# A nanobody against a Sphingomonas STAS/SEC14 domain

The target was a STAS/SEC14 domain-containing protein from Sphingomonas, possibly one domain of a longer chain. The site covered a helix face, a neighbouring strand and the surrounding loops and helical turns. The binder was a 116-residue nanobody, numbered sequentially rather than by an antibody scheme.

Target sequence: MRIEDPSFTVWIDDRHIIHIHAQGTWSAEIADRYWRAFGPFLEESRRHFGFAKVLVDRRGAPVMPPALIQAMREGILTHYRQNDWLALVVDSSPLKSQARQNYPLEHLEAFLSYDAALAWLTNA

Starting nanobody: EVKLVESGGGLVQPGGSLRLSCAASGSISSLEFMGWYRQTPGKQRDLVADIDDGGNPDYGDSVKGRFTISRDNTKNTVYLQMNSLKPEDTAVYYCYGNSHSNEEYWGQGTQVTVSS

Computed backbone of the complex, before any changes:
């Protein structure tokens, strides 16, 4: 399964790990398209593990405005379950701190390395 | 409150090694992350490696496998062991700290030059 949108790419690998690359400045309409596209991937990953494994690459992404942060937080609370595993790949320590504080999931971690994030999810 | 002082930079040949140290005045246990950024002229500072207050290291892709970060809370010090150095590792390396309240602390920087 793979979706390519001008603002995001979502795909699932042979290990049933969901990979997301988000780019550009998002509007509320782009976020809505994202969550609609994302649901089927969550269900596929959960079919194999009983929970979802998700890797989100945010390296080089622009700072999100407060309204988008709030919308993304609401989307996470709506679509994720507490036993799902979310790895974020970021390029700054403050973004790691913000992720730990703002996204209320039990299994959330932020990484500088895509390969480290993938290894973490593989061993989940 | 927290003041960061780097040491250990210098000139080294390709394939060589250096060890950077960053001593903190004040308790580094108040810092959620400590680590190093590096900057080449005309470029943004890039996060090289960080380590959290639980001792969990993290590395950028370009240095993974070559660099090792460690943290000694009893000495208020973070270390970066840099092995297999390449000319593209040439940069000013800044010690960095980030508190649990997201306050940022920066050292003054130390030059690392890798050239034959």

All structures and binding effects described here were predicted, not measured.

In the starting model, the target's helix presented Ser93, Pro94, Lys96, Ser97, Arg100 and Gln101 to the nanobody, with Phe111, Leu112 and Ser113 alongside. Each variant was built on and compared with the template, meaning the best design so far, initially the starting nanobody. Changed residues always belong to the binder.

## The helix face and its charges

The first variant combined Asp50 to Arg with Tyr59 to His, both in CDR2, and the complex showed severely impaired predicted binding. Asp50 had hydrogen-bonded to the target's Ser93 and formed a salt bridge with its Lys96, while Tyr59 only grazed its Leu112 and Ser113. No reliable pose emerged, but a long, positive arginine beside that lysine was a plausible liability.

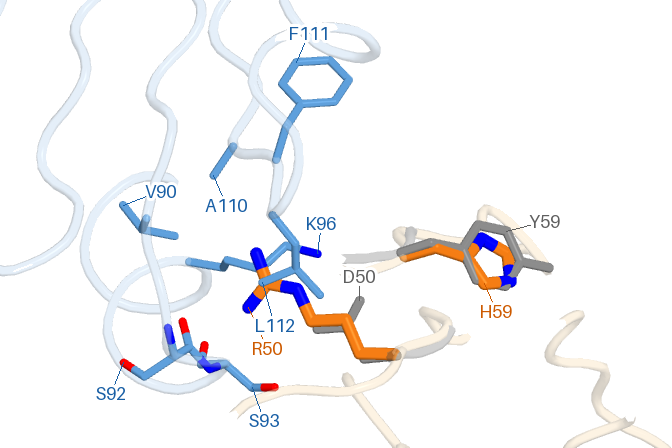
Asp50 to Arg and Tyr59 to His, overlaid on the template's pose near target Ser93, Lys96 and Leu112, with old side chains gray, new ones orange and target residues blue. In every panel, a dashed line is a polar contact in that particular model; a bond that most other predictions lack is treated as absent in the text.

Following Glu32 to Trp in CDR1 and Tyr96 to Phe in CDR3, the binder was predicted to bind much more weakly. Glu32 had hydrogen-bonded to target Ser97 and paired with target Arg100, and the tyrosine had rested on target Ser93 and Pro94. The variant gave up both a complementary charge and a hydroxyl, and its placement was uncertain.

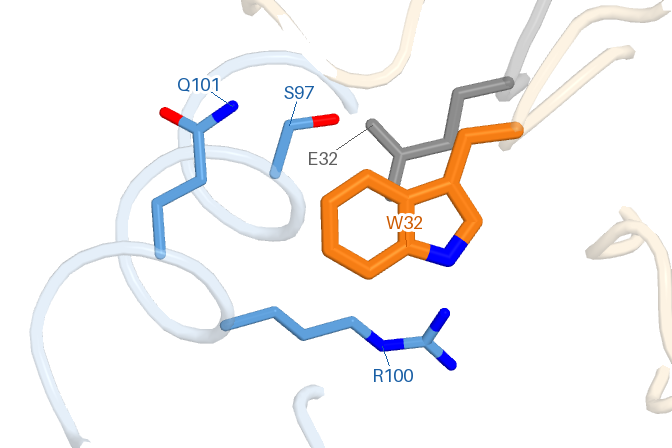
Glu32 to Trp beside target Ser97, Arg100 and Gln101.

Under Tyr96 to Val and Asn98 to Asp, both in CDR3, computed affinity fell sharply. Valine offered less reach toward target Ser93 and Pro94, while aspartate put a charge where Asn98 had brushed those residues and Ser97. Without a dependable model, either remained a possible cause.

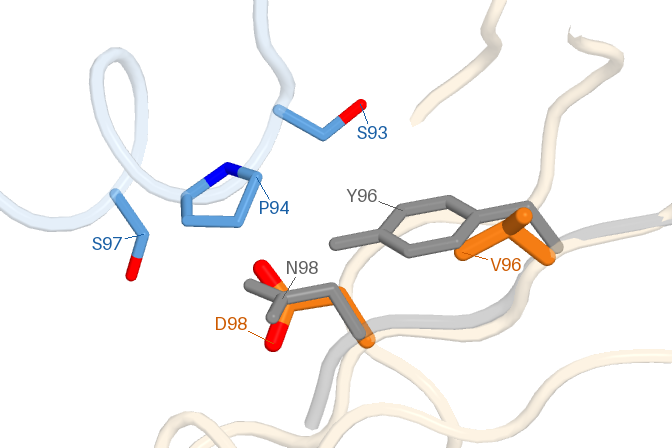
Tyr96 to Val and Asn98 to Asp, overlaid on the template's pose by target Ser93, Pro94 and Ser97.

With Asp58 to Glu in CDR2 and Asn98 to Ala, modelled binding was heavily impaired. Asp58 had bridged to target Lys96, lain against target Phe111 and Leu112, and hydrogen-bonded to the latter's backbone. The variant could not be placed confidently. Since glutamate kept the charge and Asn98 had made little contact, the extra length at 58 was suspect.

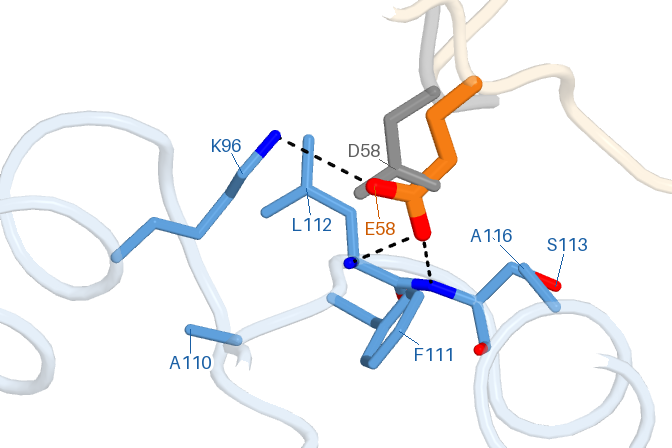
Asp58 to Glu near target Lys96, Phe111 and Leu112.

Phe33 to Tyr in CDR1, together with Tyr96 to Trp, gave a binder expected to bind far more weakly. Phe33 had sat against Ser93, Lys96, Ser97 and Arg100 of the target helix. Both replacements were larger and may have crowded that face, although no settled pose confirmed this.

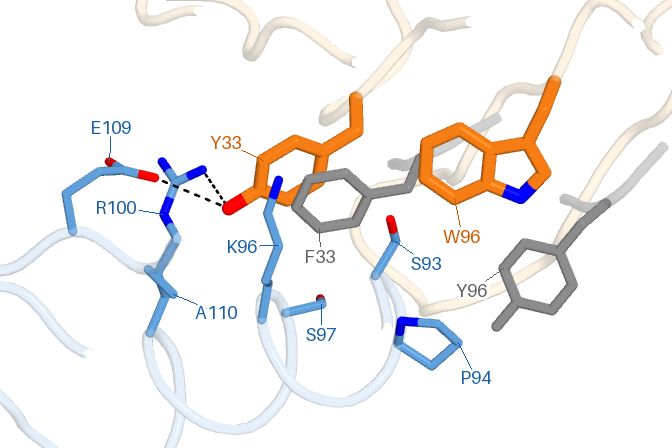
Phe33 to Tyr and Tyr96 to Trp against target Ser93, Pro94, Lys96 and Arg100.

## The CDR2 aspartates

Under Asp52 to Phe and Asp58 to Asn, predicted affinity dropped steeply. These aspartates had formed salt bridges with the target's Arg100 and Lys96, respectively. Asparagine preserved shape but not charge, and phenylalanine preserved neither, so lost charge pairing may explain why no clear binding mode appeared.

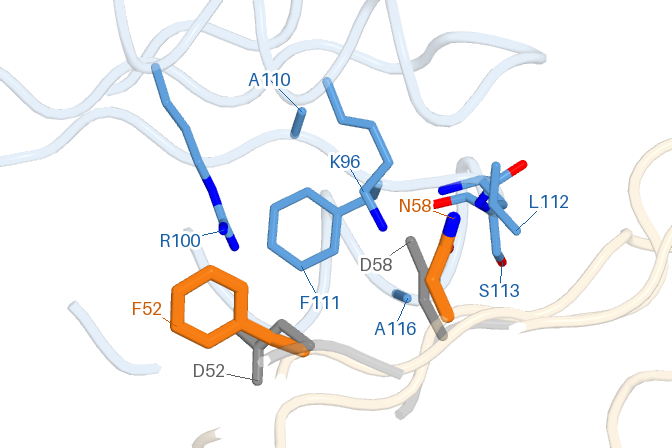
Asp52 to Phe and Asp58 to Asn, overlaid on the template's pose near target Lys96, Arg100 and Leu112.

Following Asp58 to Gln and, in CDR3, Ser99 to Tyr, the complex showed much poorer computed binding. Glutamine was longer than aspartate and could not form the salt bridge to target Lys96. Tyrosine added bulk where serine had just reached target Ser97. The new contacts were unresolved.

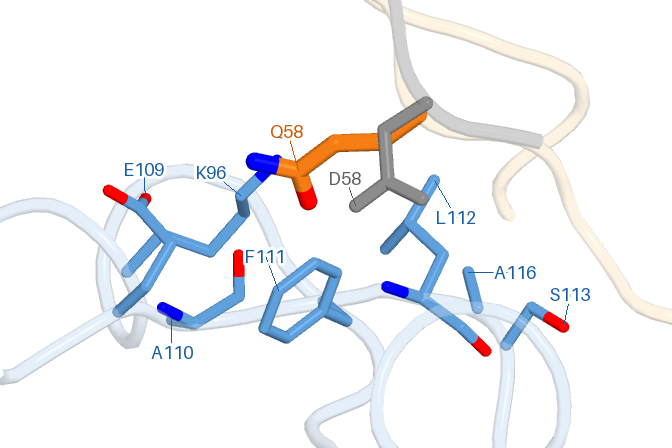
Asp58 to Gln, overlaid on the template's pose by target Lys96, Phe111 and Leu112.

The variant with Asp58 to Tyr and the CDR3 change His100 to Arg was predicted to bind much less tightly. Its pose was unreliable, but a large neutral ring seemed ill-suited to the aspartate's place between target Lys96 and Leu112. His100 had hydrogen-bonded to target Gln101 through its backbone, which arginine could in principle also do.

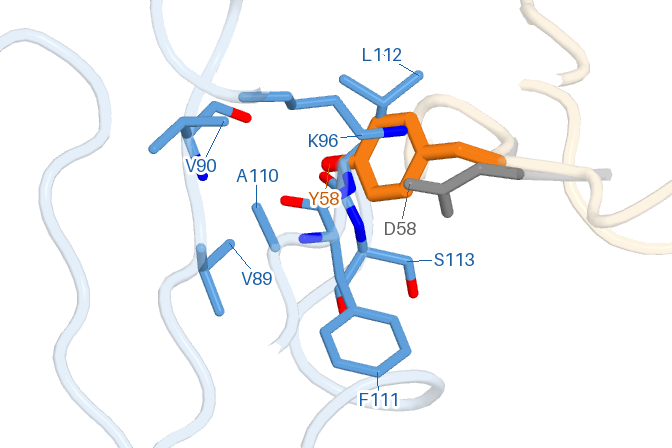
Asp58 to Tyr, overlaid on the template's pose among target Lys96, Phe111 and Leu112.

Under Asp52 to Glu and Tyr59 to Phe, modelled affinity moved far downward. Glutamate retained the charge that had paired with target Arg100, and Tyr59 had been peripheral. The salt bridge may have depended on length, but with no trustworthy pose the contacts did not explain so large a loss.

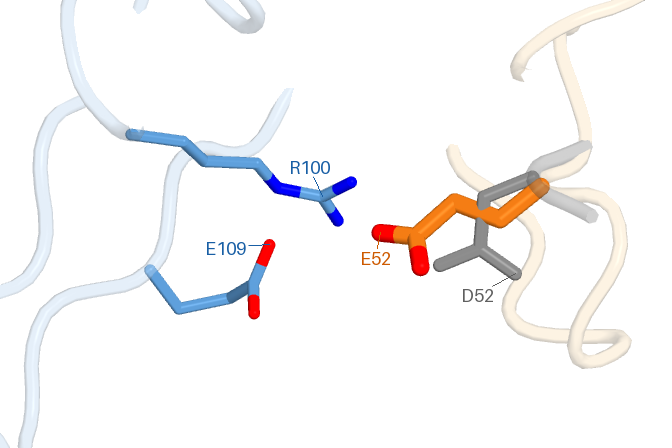
Asp52 to Glu, overlaid on the template's pose near target Arg100 and Glu109.

## CDR1 and the loops around it

Following Phe33 to Tyr and His100 to Tyr, predicted binding was greatly impaired, and the binder found no convincing position. This was another steep loss involving Tyr33, hinting that its added hydroxyl fitted poorly against the target helix. Disturbance of the backbone bond from His100 to target Gln101 could not be excluded.

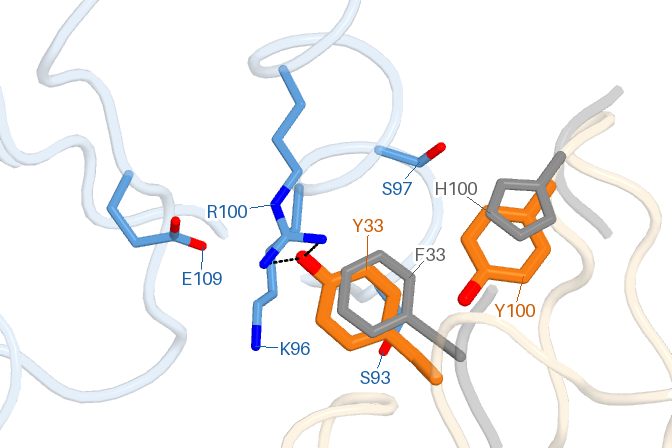
Phe33 to Tyr and His100 to Tyr, with target Ser93, Lys96, Ser97 and Arg100.

With Phe33 to Gly and the CDR3 change Asn102 to Ser, the binder was expected to hold the target far more weakly. Asn102 had only skimmed target Pro94, Ser97 and Gln98, whereas glycine removed the whole ring that had covered the helix. Lost packing was the likelier cause, though the complex was poorly defined.

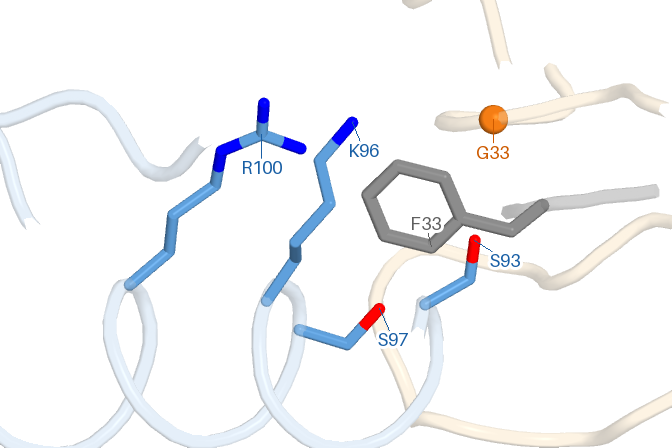
Phe33 to Gly opposite target Ser93, Lys96, Ser97 and Arg100.

Under Asp50 to Ser and His100 to Asn, computed affinity declined sharply, leaving no dependable pose. Small, polar serine gave up the salt bridge to target Lys96 and offered little packing in exchange. Asparagine might also have shifted the backbone that met target Gln101.

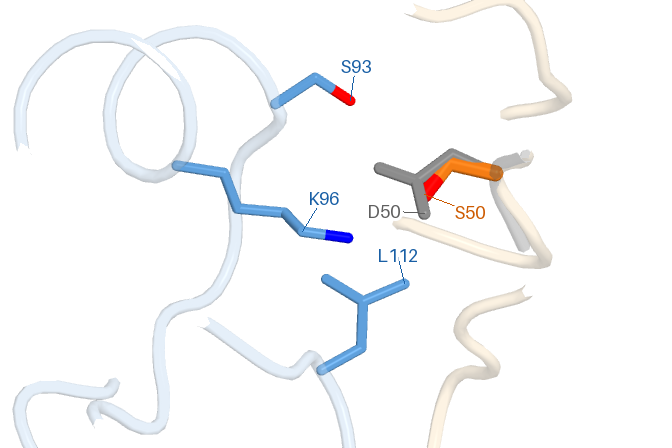
Asp50 to Ser, overlaid on the template's pose by target Ser93, Lys96 and Leu112.

Following Asn98 to His and Glu103 to Lys in CDR3, the complex showed far worse modelled binding. Asn98 had touched the target only lightly, and Glu103 had no steady contact. The charge reversal may have been unfavorable near a positive site, but neither the old contacts nor the uncertain new pose established a cause.

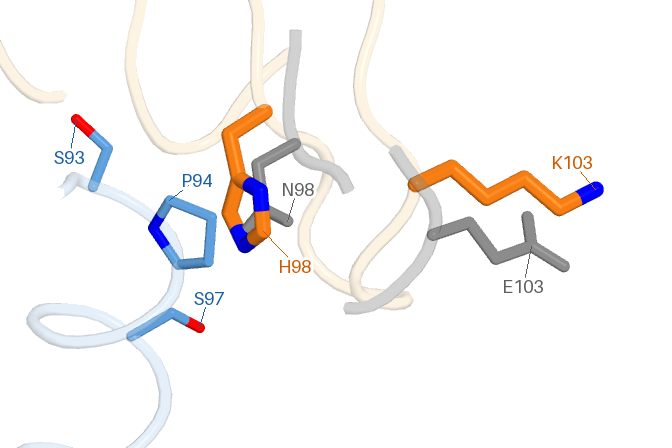
Asn98 to His and Glu103 to Lys, with target Ser93, Pro94 and Ser97.

Phe33 to Trp, paired with Tyr59 to Trp, was predicted to weaken binding greatly. The new rings could not be located reliably. Since variants with smaller and larger residues at 33 had all fared badly, phenylalanine seemed well matched to the helix, though it was never changed alone.

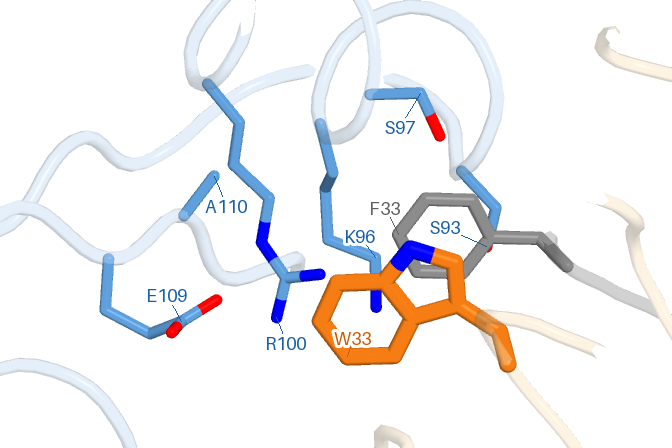
Phe33 to Trp against target Ser93, Lys96, Ser97 and Arg100.

## Around target Ser93 and Pro94

Under Tyr96 to Phe and Asn98 to Thr, predicted affinity moved downward, and the pose was doubtful. Both positions had faced target Ser93 and Pro94, and the changes removed a hydroxyl and introduced a short, branched side chain. The loss was milder than when Phe96 accompanied Trp32, suggesting that the partner change mattered.

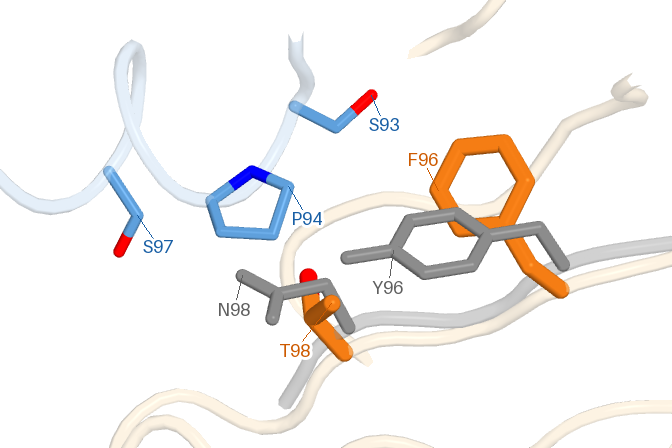
Tyr96 to Phe and Asn98 to Thr by target Ser93, Pro94 and Ser97.

Following Glu32 to Ser and Asp58 to Ser, computed binding was badly impaired, with no clear docking position. The changes removed acidic partners of target Arg100 and Lys96 together, and serine was probably too short to replace their other contacts.

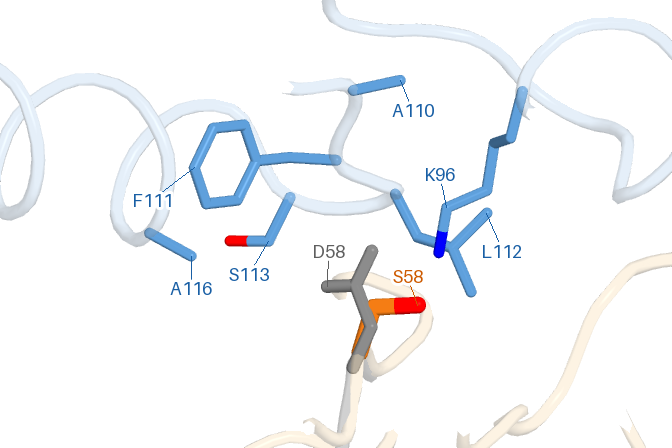
Asp58 to Ser near target Lys96, Phe111 and Leu112.

With Tyr96 to Lys and Asn102 to Leu, the binder was predicted to bind far more weakly. Lysine brought positive charge toward a helix that already carried it, while leucine replaced a polar residue at the rim near target Pro94 and Gln98. Repulsion was plausible, but no firm pose supported it.

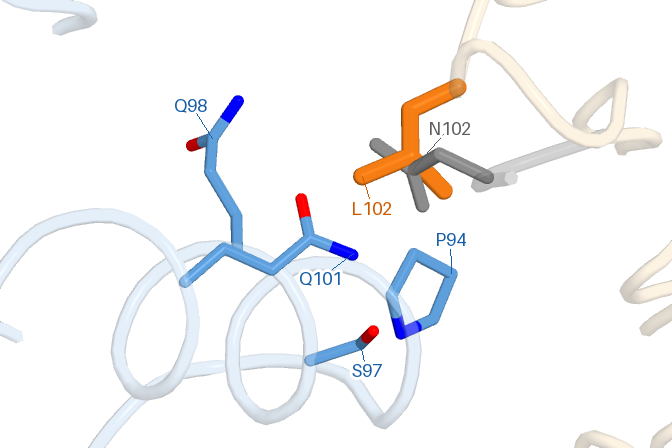
Asn102 to Leu beside target Pro94, Ser97, Gln98 and Gln101.

Under Tyr59 to Leu and Asn98 to Phe, modelled affinity moved upward. Leu59 grazed target Leu112 and Ser113 as tyrosine had, but Phe98 packed against target Pro94 and Ser97, which asparagine had only brushed. The binder's Tyr96 and Glu104 lost their packing on that proline, and its Asp61 gained a hydrogen bond to the backbone of target Tyr114. A flat, nonpolar ring suits proline and may have driven the gain, although neither change was tested alone. This variant became the template.

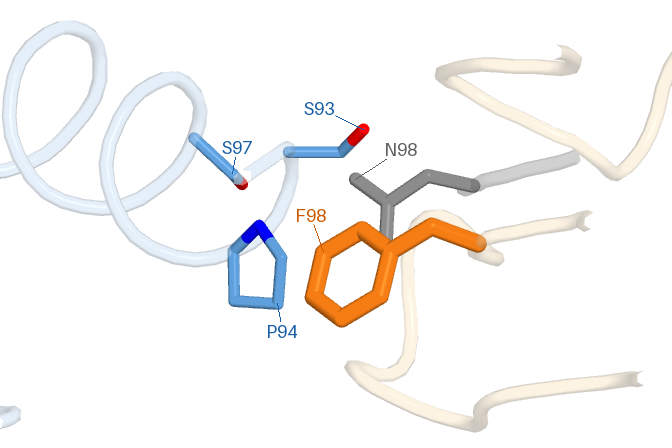
Asn98 to Phe against target Ser93, Pro94 and Ser97.

Following Asp50 to Val and Tyr96 to Glu on the new template, the complex showed improved predicted binding. Val50 gave up the salt bridge to target Lys96 and the hydrogen bond to target Ser93, but packed against the lysine and target Leu112. Glu96 hydrogen-bonded to Ser93, where tyrosine had only packed. The binder's Phe98 now also met Ser93, and its Asp61 bonded to the backbone of target Asp115. The changes may have been complementary, with glutamate taking over the serine while valine supplied a nonpolar contact and Asp58 still paired with the lysine. Both were kept.

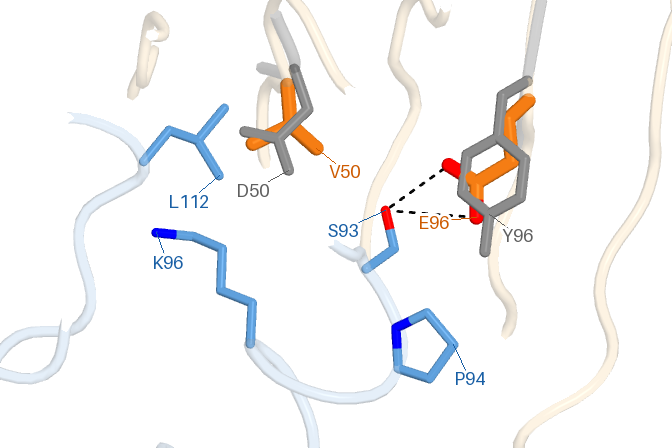
Asp50 to Val and Tyr96 to Glu among target Ser93, Pro94, Lys96 and Leu112.

## The resulting interface

The best design carried Asp50 to Val, Tyr59 to Leu, Tyr96 to Glu and Asn98 to Phe. It was predicted to bind far better than the starting nanobody, with moderate confidence in the modelled interface.

Final nanobody: EVKLVESGGGLVQPGGSLRLSCAASGSISSLEFMGWYRQTPGKQRDLVAVIDDGGNPDLGDSVKGRFTISRDNTKNTVYLQMNSLKPEDTAVYYCEGFSHSNEEYWGQGTQVTVSS

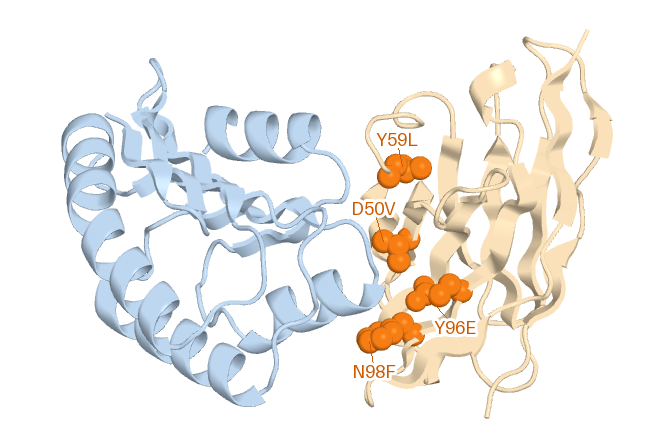
The whole final complex, with the target pale blue, the binder pale orange and the changed side chains as orange spheres.

## What the target wants

The predictions favored short acidic side chains at binder positions 52 and 58, facing target Arg100 and Lys96, with Asp58 also reaching the backbone of target Leu112. They favored phenylalanine at 33 across the helix and at 98 over target Pro94. A small hydrophobic residue at 50 suited target Lys96 and Leu112 when paired with glutamate at 96 to accept a hydrogen bond from target Ser93.

The binder's Glu32 kept its hydrogen bond to target Ser97, though not its salt bridge. In the framework, Tyr37 bonded to the backbone of target Ser93, Leu47 lay against target Asp91, Ser92 and Leu112, and Asp61 bonded to target residues 113 to 115 despite the like charge on Asp115.

The predictions argued against added positive charge, resizing Phe33, and lengthening or neutralizing Asp52 or Asp58. Because every variant carried two changes, these preferences rested on combinations and were less certain for any single position.